# Designing a helical minibinder for adenylyl-sulfate kinase

How can a small protein cover oily side chains while satisfying the charges beside them? This largely helical site on adenylyl-sulfate kinase mixes leucines and a phenylalanine with acids, bases and histidines, and burying a charge without a partner is costly.

Target sequence: MSGKRVTGMTLWLTGLPCAGKTTIARLVAQALADRGERVELLDGDDVRKDFSAGIGFSRDERGLHLRRVAHLCHLLTKHGVTVVAAFVSPYQEHRDDARRLLGARFIEIYVKTPLEECRRRDVKGMYQRAMAGELTQFTGISAPYEPPTHPELTIHTLNESPQDSAQRILDALPDLGRMAGRSVVKAGGSS

Starting binder: DDDDYDELLEEIEDLEERISERLRWFRREGHLDDALSIFRYVMRLFRKRFGGDDPRSRLRKYRDFLAELLAIYEEDAEFYRRRR

Computed backbone of the complex, before any changes:
């Protein structure tokens, strides 16, 4: 038992609004819970209500929000809880900050859905409102989304079900854990 | 072993004092409600995930929880100073 790696990871799902992050995150979190894993689901809308209620959507405000979330993730994963986090998190800088804090436990998953498909889905009418000028700083319309450059996993949601997308994440977890451990082990093993 | 426990309690007391100092600052600057919302959220999460742990383990995790909360407060304070 000594020498066993900590099992907690942060599965950080990023992507455009309406890309499918929340649905996929819920499916992954449920599957992990069903396997007996200690898991916490952090969904952007839910977390913001109580944790960042007074924080807006400017670049700096989004940064503060994500730093708070990253600290929650750090605490949970340090103590063996796997976190499934679903946040638009549009700025590379803020995701990079989270990666620095979490280290090998940070698993960036790009939920890639083309903007036109997200606009067509428009589950909550948010794109329609943003296009009408009723929302400011809306990612994909009046504010940028900066795609991950080196995500651990990219999920292409077009032409598959959310269940298929969730299964691909679950299937990748052993390799993602090994790669993170191999990154640390590779540094020690090269000596 | 009793010395390790005392050291843990001293760490907790130090963290609690530093958190109190930060909360007093947030009150003066008009950010106390936000800071308390953060505290309540993180405490609820702590109880949910670790409330059933044995007493010694729970106390160590509580120390770590306070350290993380303080880190959040330090970053928030820096953010608010820049926007003054």
């Amino acid at each position: 038992m000594s020498g066993k790696r900590v099992t907690g990871m942060t599965l950080w799902l990023t992507g455009l609004p309406c890309a499918g992050k929340t649905t996929i995150a819920r499916l992954v979190a449920q599957a992990l819970a069903d396997r007996g894993e200690r898991v916490e689901l952090l969904d952007g809308d839910d977390v913001r209500k109580d944790f960042s209620a007074g924080i807006g959507f400017s670049r700096d405000e989004r940064g503060l929000h994500l730093r708070r979330v990253a600290h929650l993730c750090h605490l949970l994963t340090k103590h063996g809880v796997t976190v499934v986090a679903a946040f638009v998190s549009p700025y590379q800088e803020h995701r990079d900050d989270a990666r620095r804090l979490l280290g090998a436990r940070f698993i960036e998953i790009y939920v890639k859905t083309p903007l036109e498909e997200c606009r067509r889905r428009d589950v909550k009418g948010m794109y329609q409102r943003a296009m009408a000028g009723e929302l400011t700083q809306f990612t994909g319309i009046s504010a940028p989304y900066e795609p991950p450059t080196h995500p651990e996993l990219t999920i292409h949601t077009l032409n598959e079900s959310p269940q298929d997308s969730a299964q691909r994440i679950l299937d990748a977890l052993p390799d993602l854990g090994r790669m993170a451990g191999r990154s640390v082990v590779k540094a020690g093993g090269s000596s | 072993d009793d010395d390790d426990y005392d050291e843990l309690l001293e760490e907790i007391e130090d963290l609690e004092e530093r958190i109190s100092e930060r909360l007093r600052w947030f009150r003066r600057e008009g950010h106390l409600d936000d800071a308390l919302s953060i505290f309540r959220y993180v405490m609820r999460l702590f109880r949910k995930r670790f409330g059933g742990d044995d007493p010694r383990s729970r106390l160590r995790k509580y120390r770590d929880f306070l350290a993380e909360l303080l880190a959040i407060y330090e970053e928030d304070a820096e953010f608010y100073r820049r926007r003054r």

The 84-residue binder meets the site with its second and third helices. All structures and outcomes here are computed predictions, not experimental findings. Each variant is compared with the reference, the best design so far.

## I72->M

Q: Binder I72, in helix 3, rests against target H71. Can methionine take its place?

A: The variant ranks far worse. The binder shifts pose, and M72 finds no stable partner. A compact, branched side chain may fit here better than a long, flexible one.

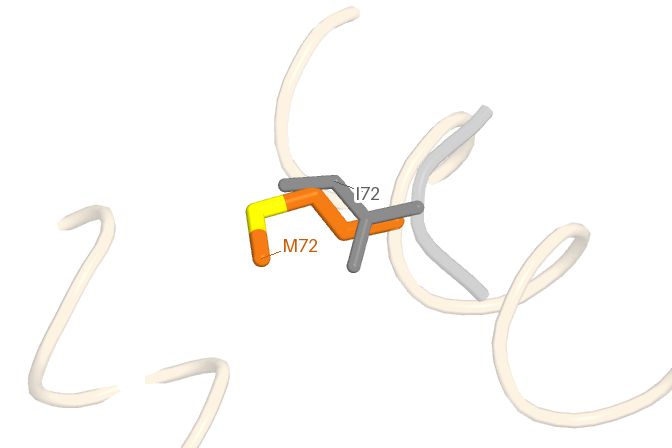
I72->M with the old binder laid onto the new pose, in a scheme of gray for old side chains, orange for new and blue for target residues, none close enough to draw here. Each close-up shows one of several predicted models, with close polar atoms joined by dashes; the description keeps to bonds found in a majority of the models.

## D34->E

Q: Binder D34, in helix 2, forms a salt bridge with target R68. What does one extra methylene do?

A: The calculation strongly disfavors it. The pose changes and E34 holds no lasting contact, suggesting that the bridge depends on reach as well as charge.

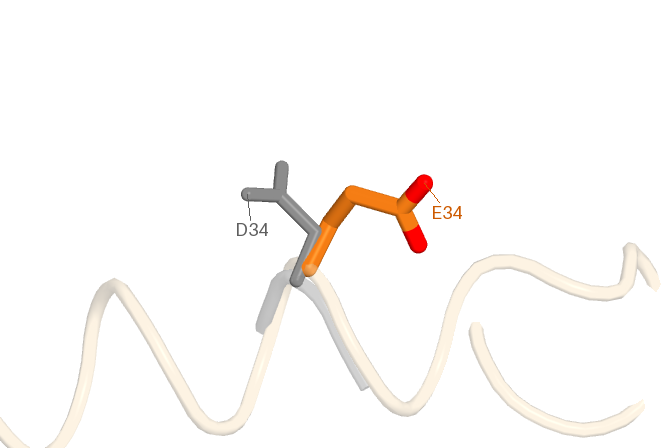
D34->E, with the old binder laid onto the new pose and no target residue in range.

## E75->W and F79->E

Q: In helix 3, binder E75 pairs with target R67 and hydrogen-bonds to H71, while binder F79 lies against target D60, E61 and L64. What if acid and aromatic trade places?

A: This ranks far worse. W75 only leans on target R67, and E79 touches just L64. Losing polar bonds and placing an acid near target acids could both hurt.

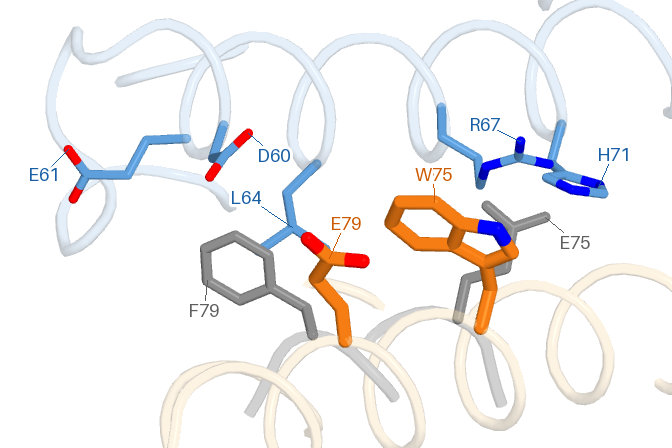
E75->W and F79->E with target D60, E61, L64, R67 and H71.

## L45->I and A71->E

Q: Binder L45, in helix 2, touches target E40 and L76, and binder A71, in helix 3, grazes target H71. How do isoleucine and glutamate fare?

A: The pair ranks better and enters the reference. I45 nestles against target L72 and L76, and E71 against H71. Elsewhere, binder V42 reaches target F51, and binder R49 and Y80 gain hydrogen bonds. Closer packing may explain the gain, but neither edit can be credited alone.

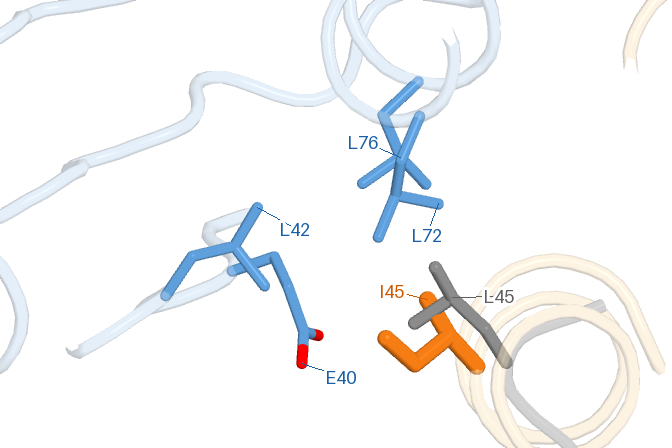
L45->I with target E40, L42, L72 and L76.

## D64->E

Q: Binder D64, in helix 3, forms a salt bridge with target K78 and both touches and hydrogen-bonds to H79. Will a longer acid serve?

A: It is heavily disfavored, and no reliable binding arrangement emerges. The spacing here probably suits the shorter aspartate.

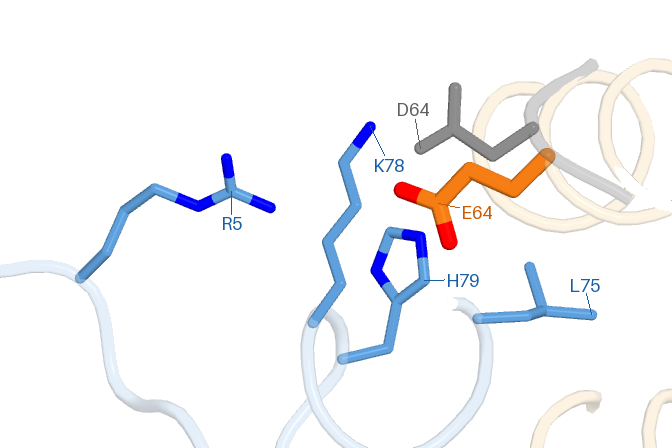
D64->E laid onto the earlier pose, with target R5, L75, K78 and H79.

## R44->K and F79->D

Q: Binder R44, in helix 2, pairs with target D50, and binder F79 covers target D60, E61 and L64. What happens with lysine and aspartate?

A: The variant ranks far worse. The binder docks differently, with neither new residue in steady contact. Both acids tried at 79 may clash with the target's acids, though each came with another edit.

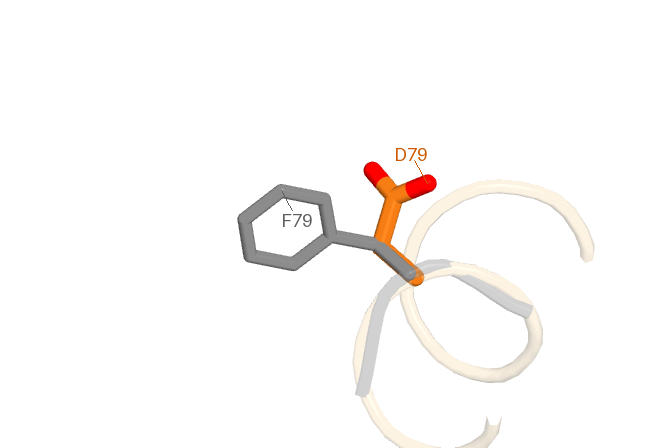
F79->D, with the old binder laid onto the new pose and no target residue nearby.

## K61->W and R83->S

Q: In helix 3, binder K61 lies against target H79, and binder R83 brushes target E61. How does a large ring at 61 combine with a small residue at 83?

A: The calculation strongly disfavors the combination. In an altered pose, W61 meets target F51 and S83 has no partner. The ring may favor a competing arrangement, but the edits are not separated.

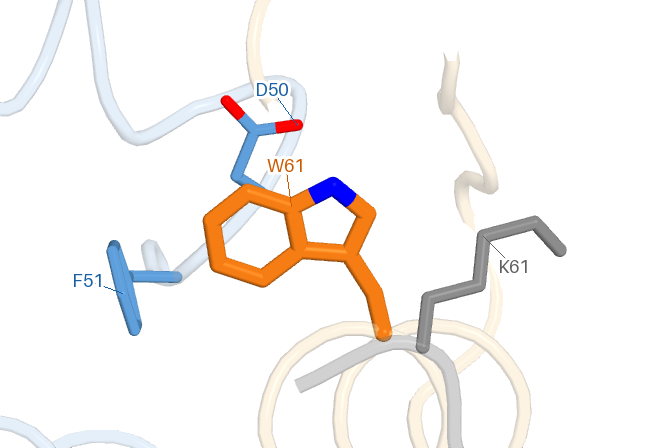
K61->W near target D50 and F51, with the old binder laid onto the new pose.

## K48->S

Q: Binder K48, in helix 2, makes a salt bridge with target E40. What does serine do here?

A: It ranks worse. The bridge disappears, as does binder Y80's hydrogen bond to target R68. The bridge need not be the cause, since serine also tends to weaken helices.

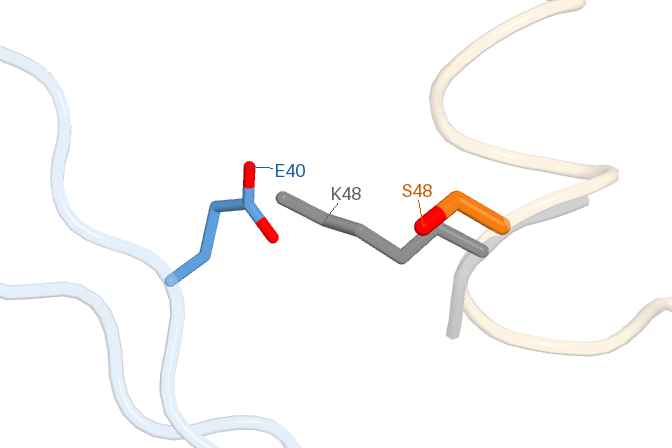
K48->S with target E40.

## D64->L and E68->Q

Q: Binder D64 engages target K78 and H79. One turn along, binder E68 hydrogen-bonds to target H71 and H74 and touches L75. What if both become neutral?

A: The result ranks far worse, with no trustworthy pose. Leucine cannot make aspartate's polar bonds and glutamine lacks glutamate's charge, so either could be responsible.

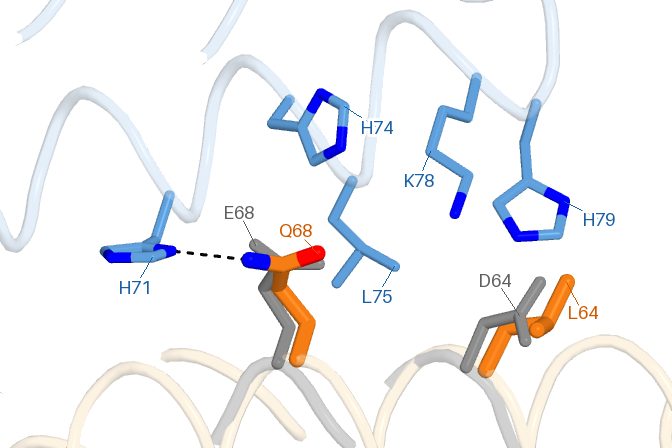
D64->L and E68->Q with target H71, H74, L75, K78 and H79.

## D34->Y and D64->V

Q: Binder D34 and D64 pair with target R68 and K78, respectively. Can tyrosine and valine stand in?

A: They are strongly disfavored, and the model cannot place the binder with confidence. Removing two salt bridges together is a plausible cause.

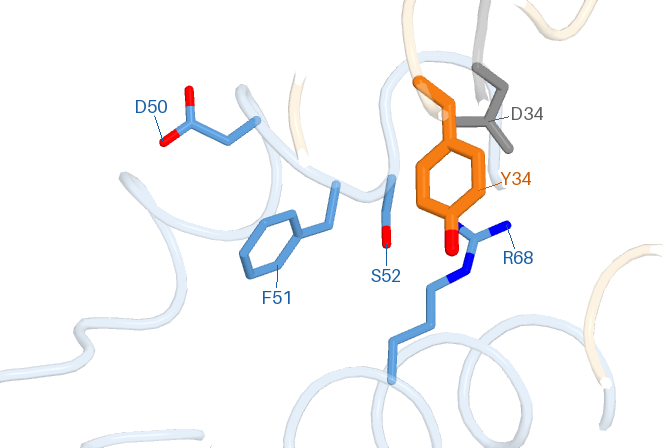
D34->Y with target D50, F51, S52 and R68.

## E68->P

Q: Binder E68 sits against target H71, H74 and L75. How does proline behave here?

A: This variant ranks far worse. P68 touches only target L75, and binder D64 loses its bridge to target K78. Proline cannot make the histidine hydrogen bonds and probably distorts helix 3.

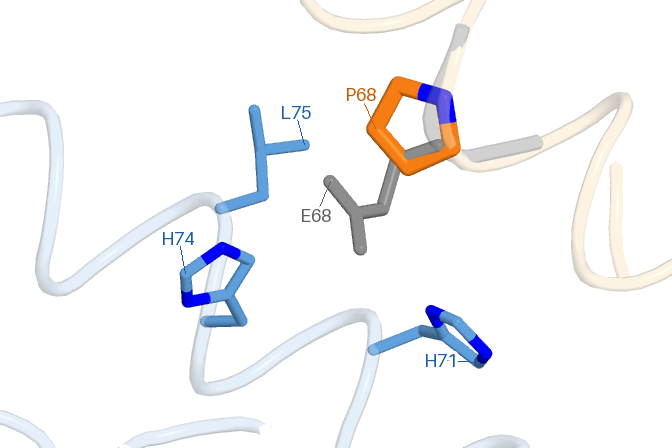
E68->P with target H71, H74 and L75.

## S20->D

Q: Binder S20, in helix 1, has no regular contact with the target. Does an acid there matter?

A: Yes, it ranks far worse. In a different pose, D20 touches target L75 and bonds to K78 and H79, the partners binder D64 has in the reference. It may offer a rival way to dock.

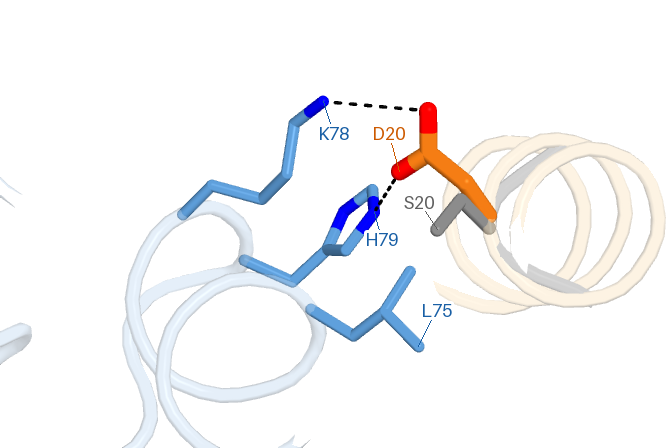
S20->D with target L75, K78 and H79, the old binder laid onto the new pose.

## R47->E

Q: Binder R47, in helix 2, makes no lasting target contact. What follows from reversing its charge?

A: The calculation favors the edit, which joins the reference. E47 also lacks a partner, while binder F50 gains contact with target R38 and binder D64 and E68 lose some packing. The contacts give no clear explanation, though less positive charge may suit the site's basic residues.

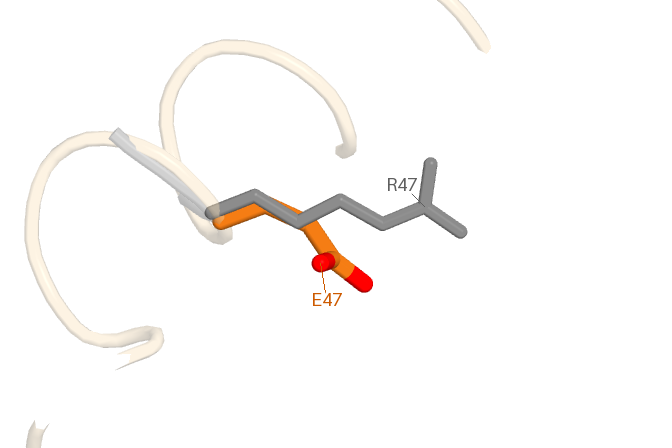
R47->E, with no target residue close enough to draw.

## K48->A

Q: Binder K48 still pairs with target E40. How does alanine compare?

A: The ranking is about the same, and the reference keeps lysine. A48 makes no steady contact, so the bridge appears dispensable. Alanine's helix preference may explain the contrast with serine, although the reference has since changed.

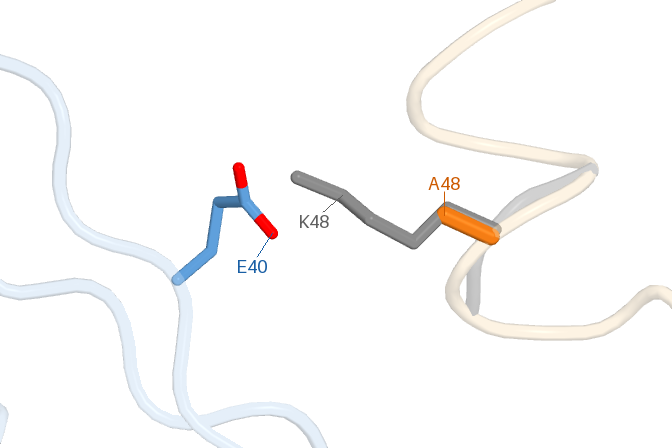
K48->A with target E40.

## D64->E

Q: Binder D64 still bonds to target K78 and H79. How does glutamate fare now that E47 is present?

A: Again it ranks far worse. E64 keeps both bonds this time, but binder R49 loses touch with target V81, and binder I72 with target R68. The extra length may nudge the binder out of its best fit.

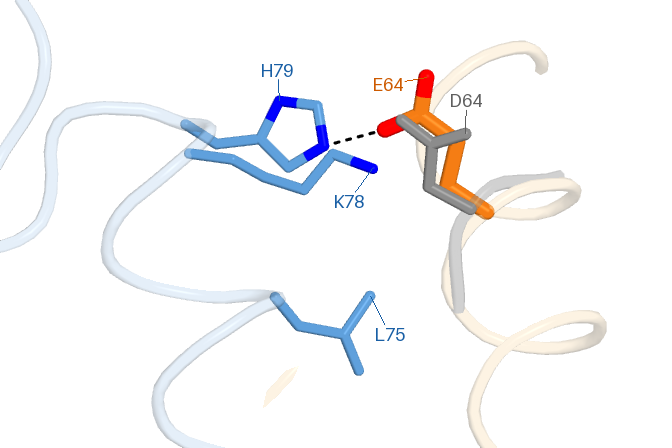
D64->E with target L75, K78 and H79.

## E68->N

Q: Binder E68 hydrogen-bonds to target H71 and H74 and lies against L75. What does a shorter, neutral amide offer?

A: Asparagine is disfavored. N68 bonds to the backbone of target H71 and touches H71 and L75, but loses H74. Engaging both histidines seems to need glutamate's reach, and perhaps its charge.

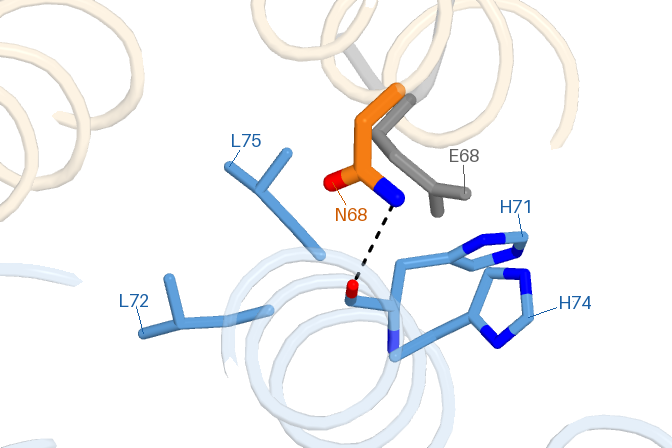
E68->N with target H71, L72, H74 and L75.

## R49->H and F65->A

Q: Binder R49, in helix 2, pairs with target E40, makes backbone hydrogen bonds involving R38 and V39, and touches V81. Binder F65, in helix 3, rests on target L75. What happens when both shrink?

A: The variant ranks better and becomes the reference. H49 keeps target R38 and V81, drops V39, hydrogen-bonds to E40 and adds packing on L76. A65 still touches target L75. Histidine may suit this partly oily patch, or alanine may relieve crowding, but their effects cannot be separated.

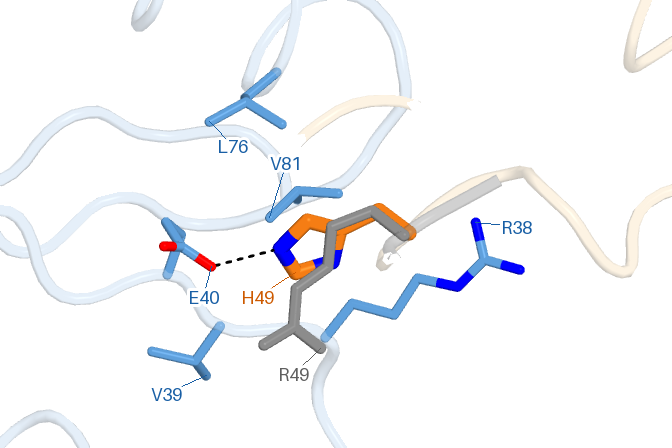
R49->H with target R38, V39, E40, L76 and V81.

## I38->M

Q: Binder I38, in helix 2, sits against target F51 and R68. How does methionine fit?

A: The calculation shows no real preference, so isoleucine stays. M38 touches the same two residues, suggesting some tolerance of hydrophobic shape.

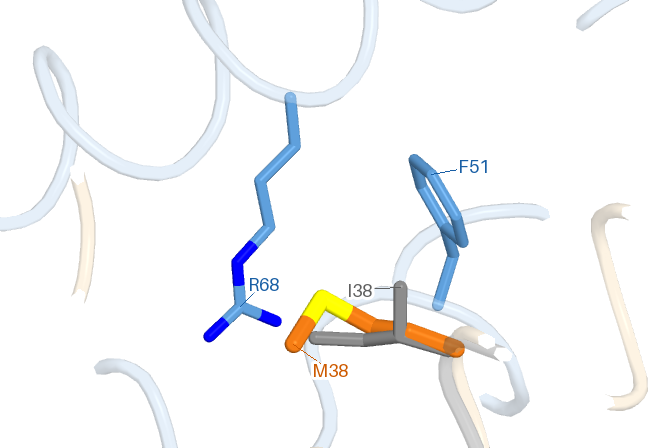
I38->M with target F51 and R68.

## What this target wants

The best design carries L45->I, R47->E, R49->H, F65->A and A71->E. It ranks far better than the start and has a confidently predicted interface.

Final binder: DDDDYDELLEEIEDLEERISERLRWFRREGHLDDALSIFRYVMRIFEKHFGGDDPRSRLRKYRDALAELLEIYEEDAEFYRRRR

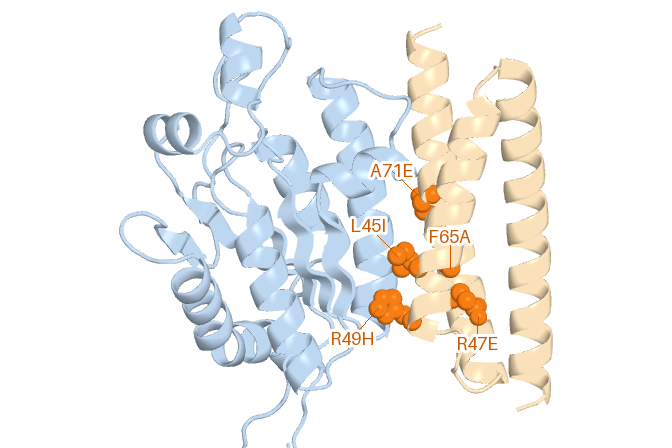
The whole final complex, with the target pale blue, the binder pale orange and side chains that differ from the start as orange spheres.

The predictions favor binder acids of particular lengths: D34 for target R68, D64 for K78 and H79, and E68 for H71 and H74. Binder E75 and D76 add bridges to target R67 and R68, though neither was tested alone.

For packing, they favor binder I72 against target R68 and H71, and accept isoleucine or methionine at 38. In the best model, binder Y41, V42, I45 and F50 cover target F51, L72, L76 and V81, while binder F79 covers target L64. Binder I45 with E71, and H49 with A65, are favored as pairs. Glutamate is preferred to arginine at 47, and lysine at 48 appears optional.

The calculation disfavors lengthening the binder's aspartates at 34 and 64, shortening E68 or putting proline there, serine at 48, methionine at 72 and aspartate at 20. Acids at 79 and tryptophan at 61 or 75 are also suspect, though they appear only in paired edits.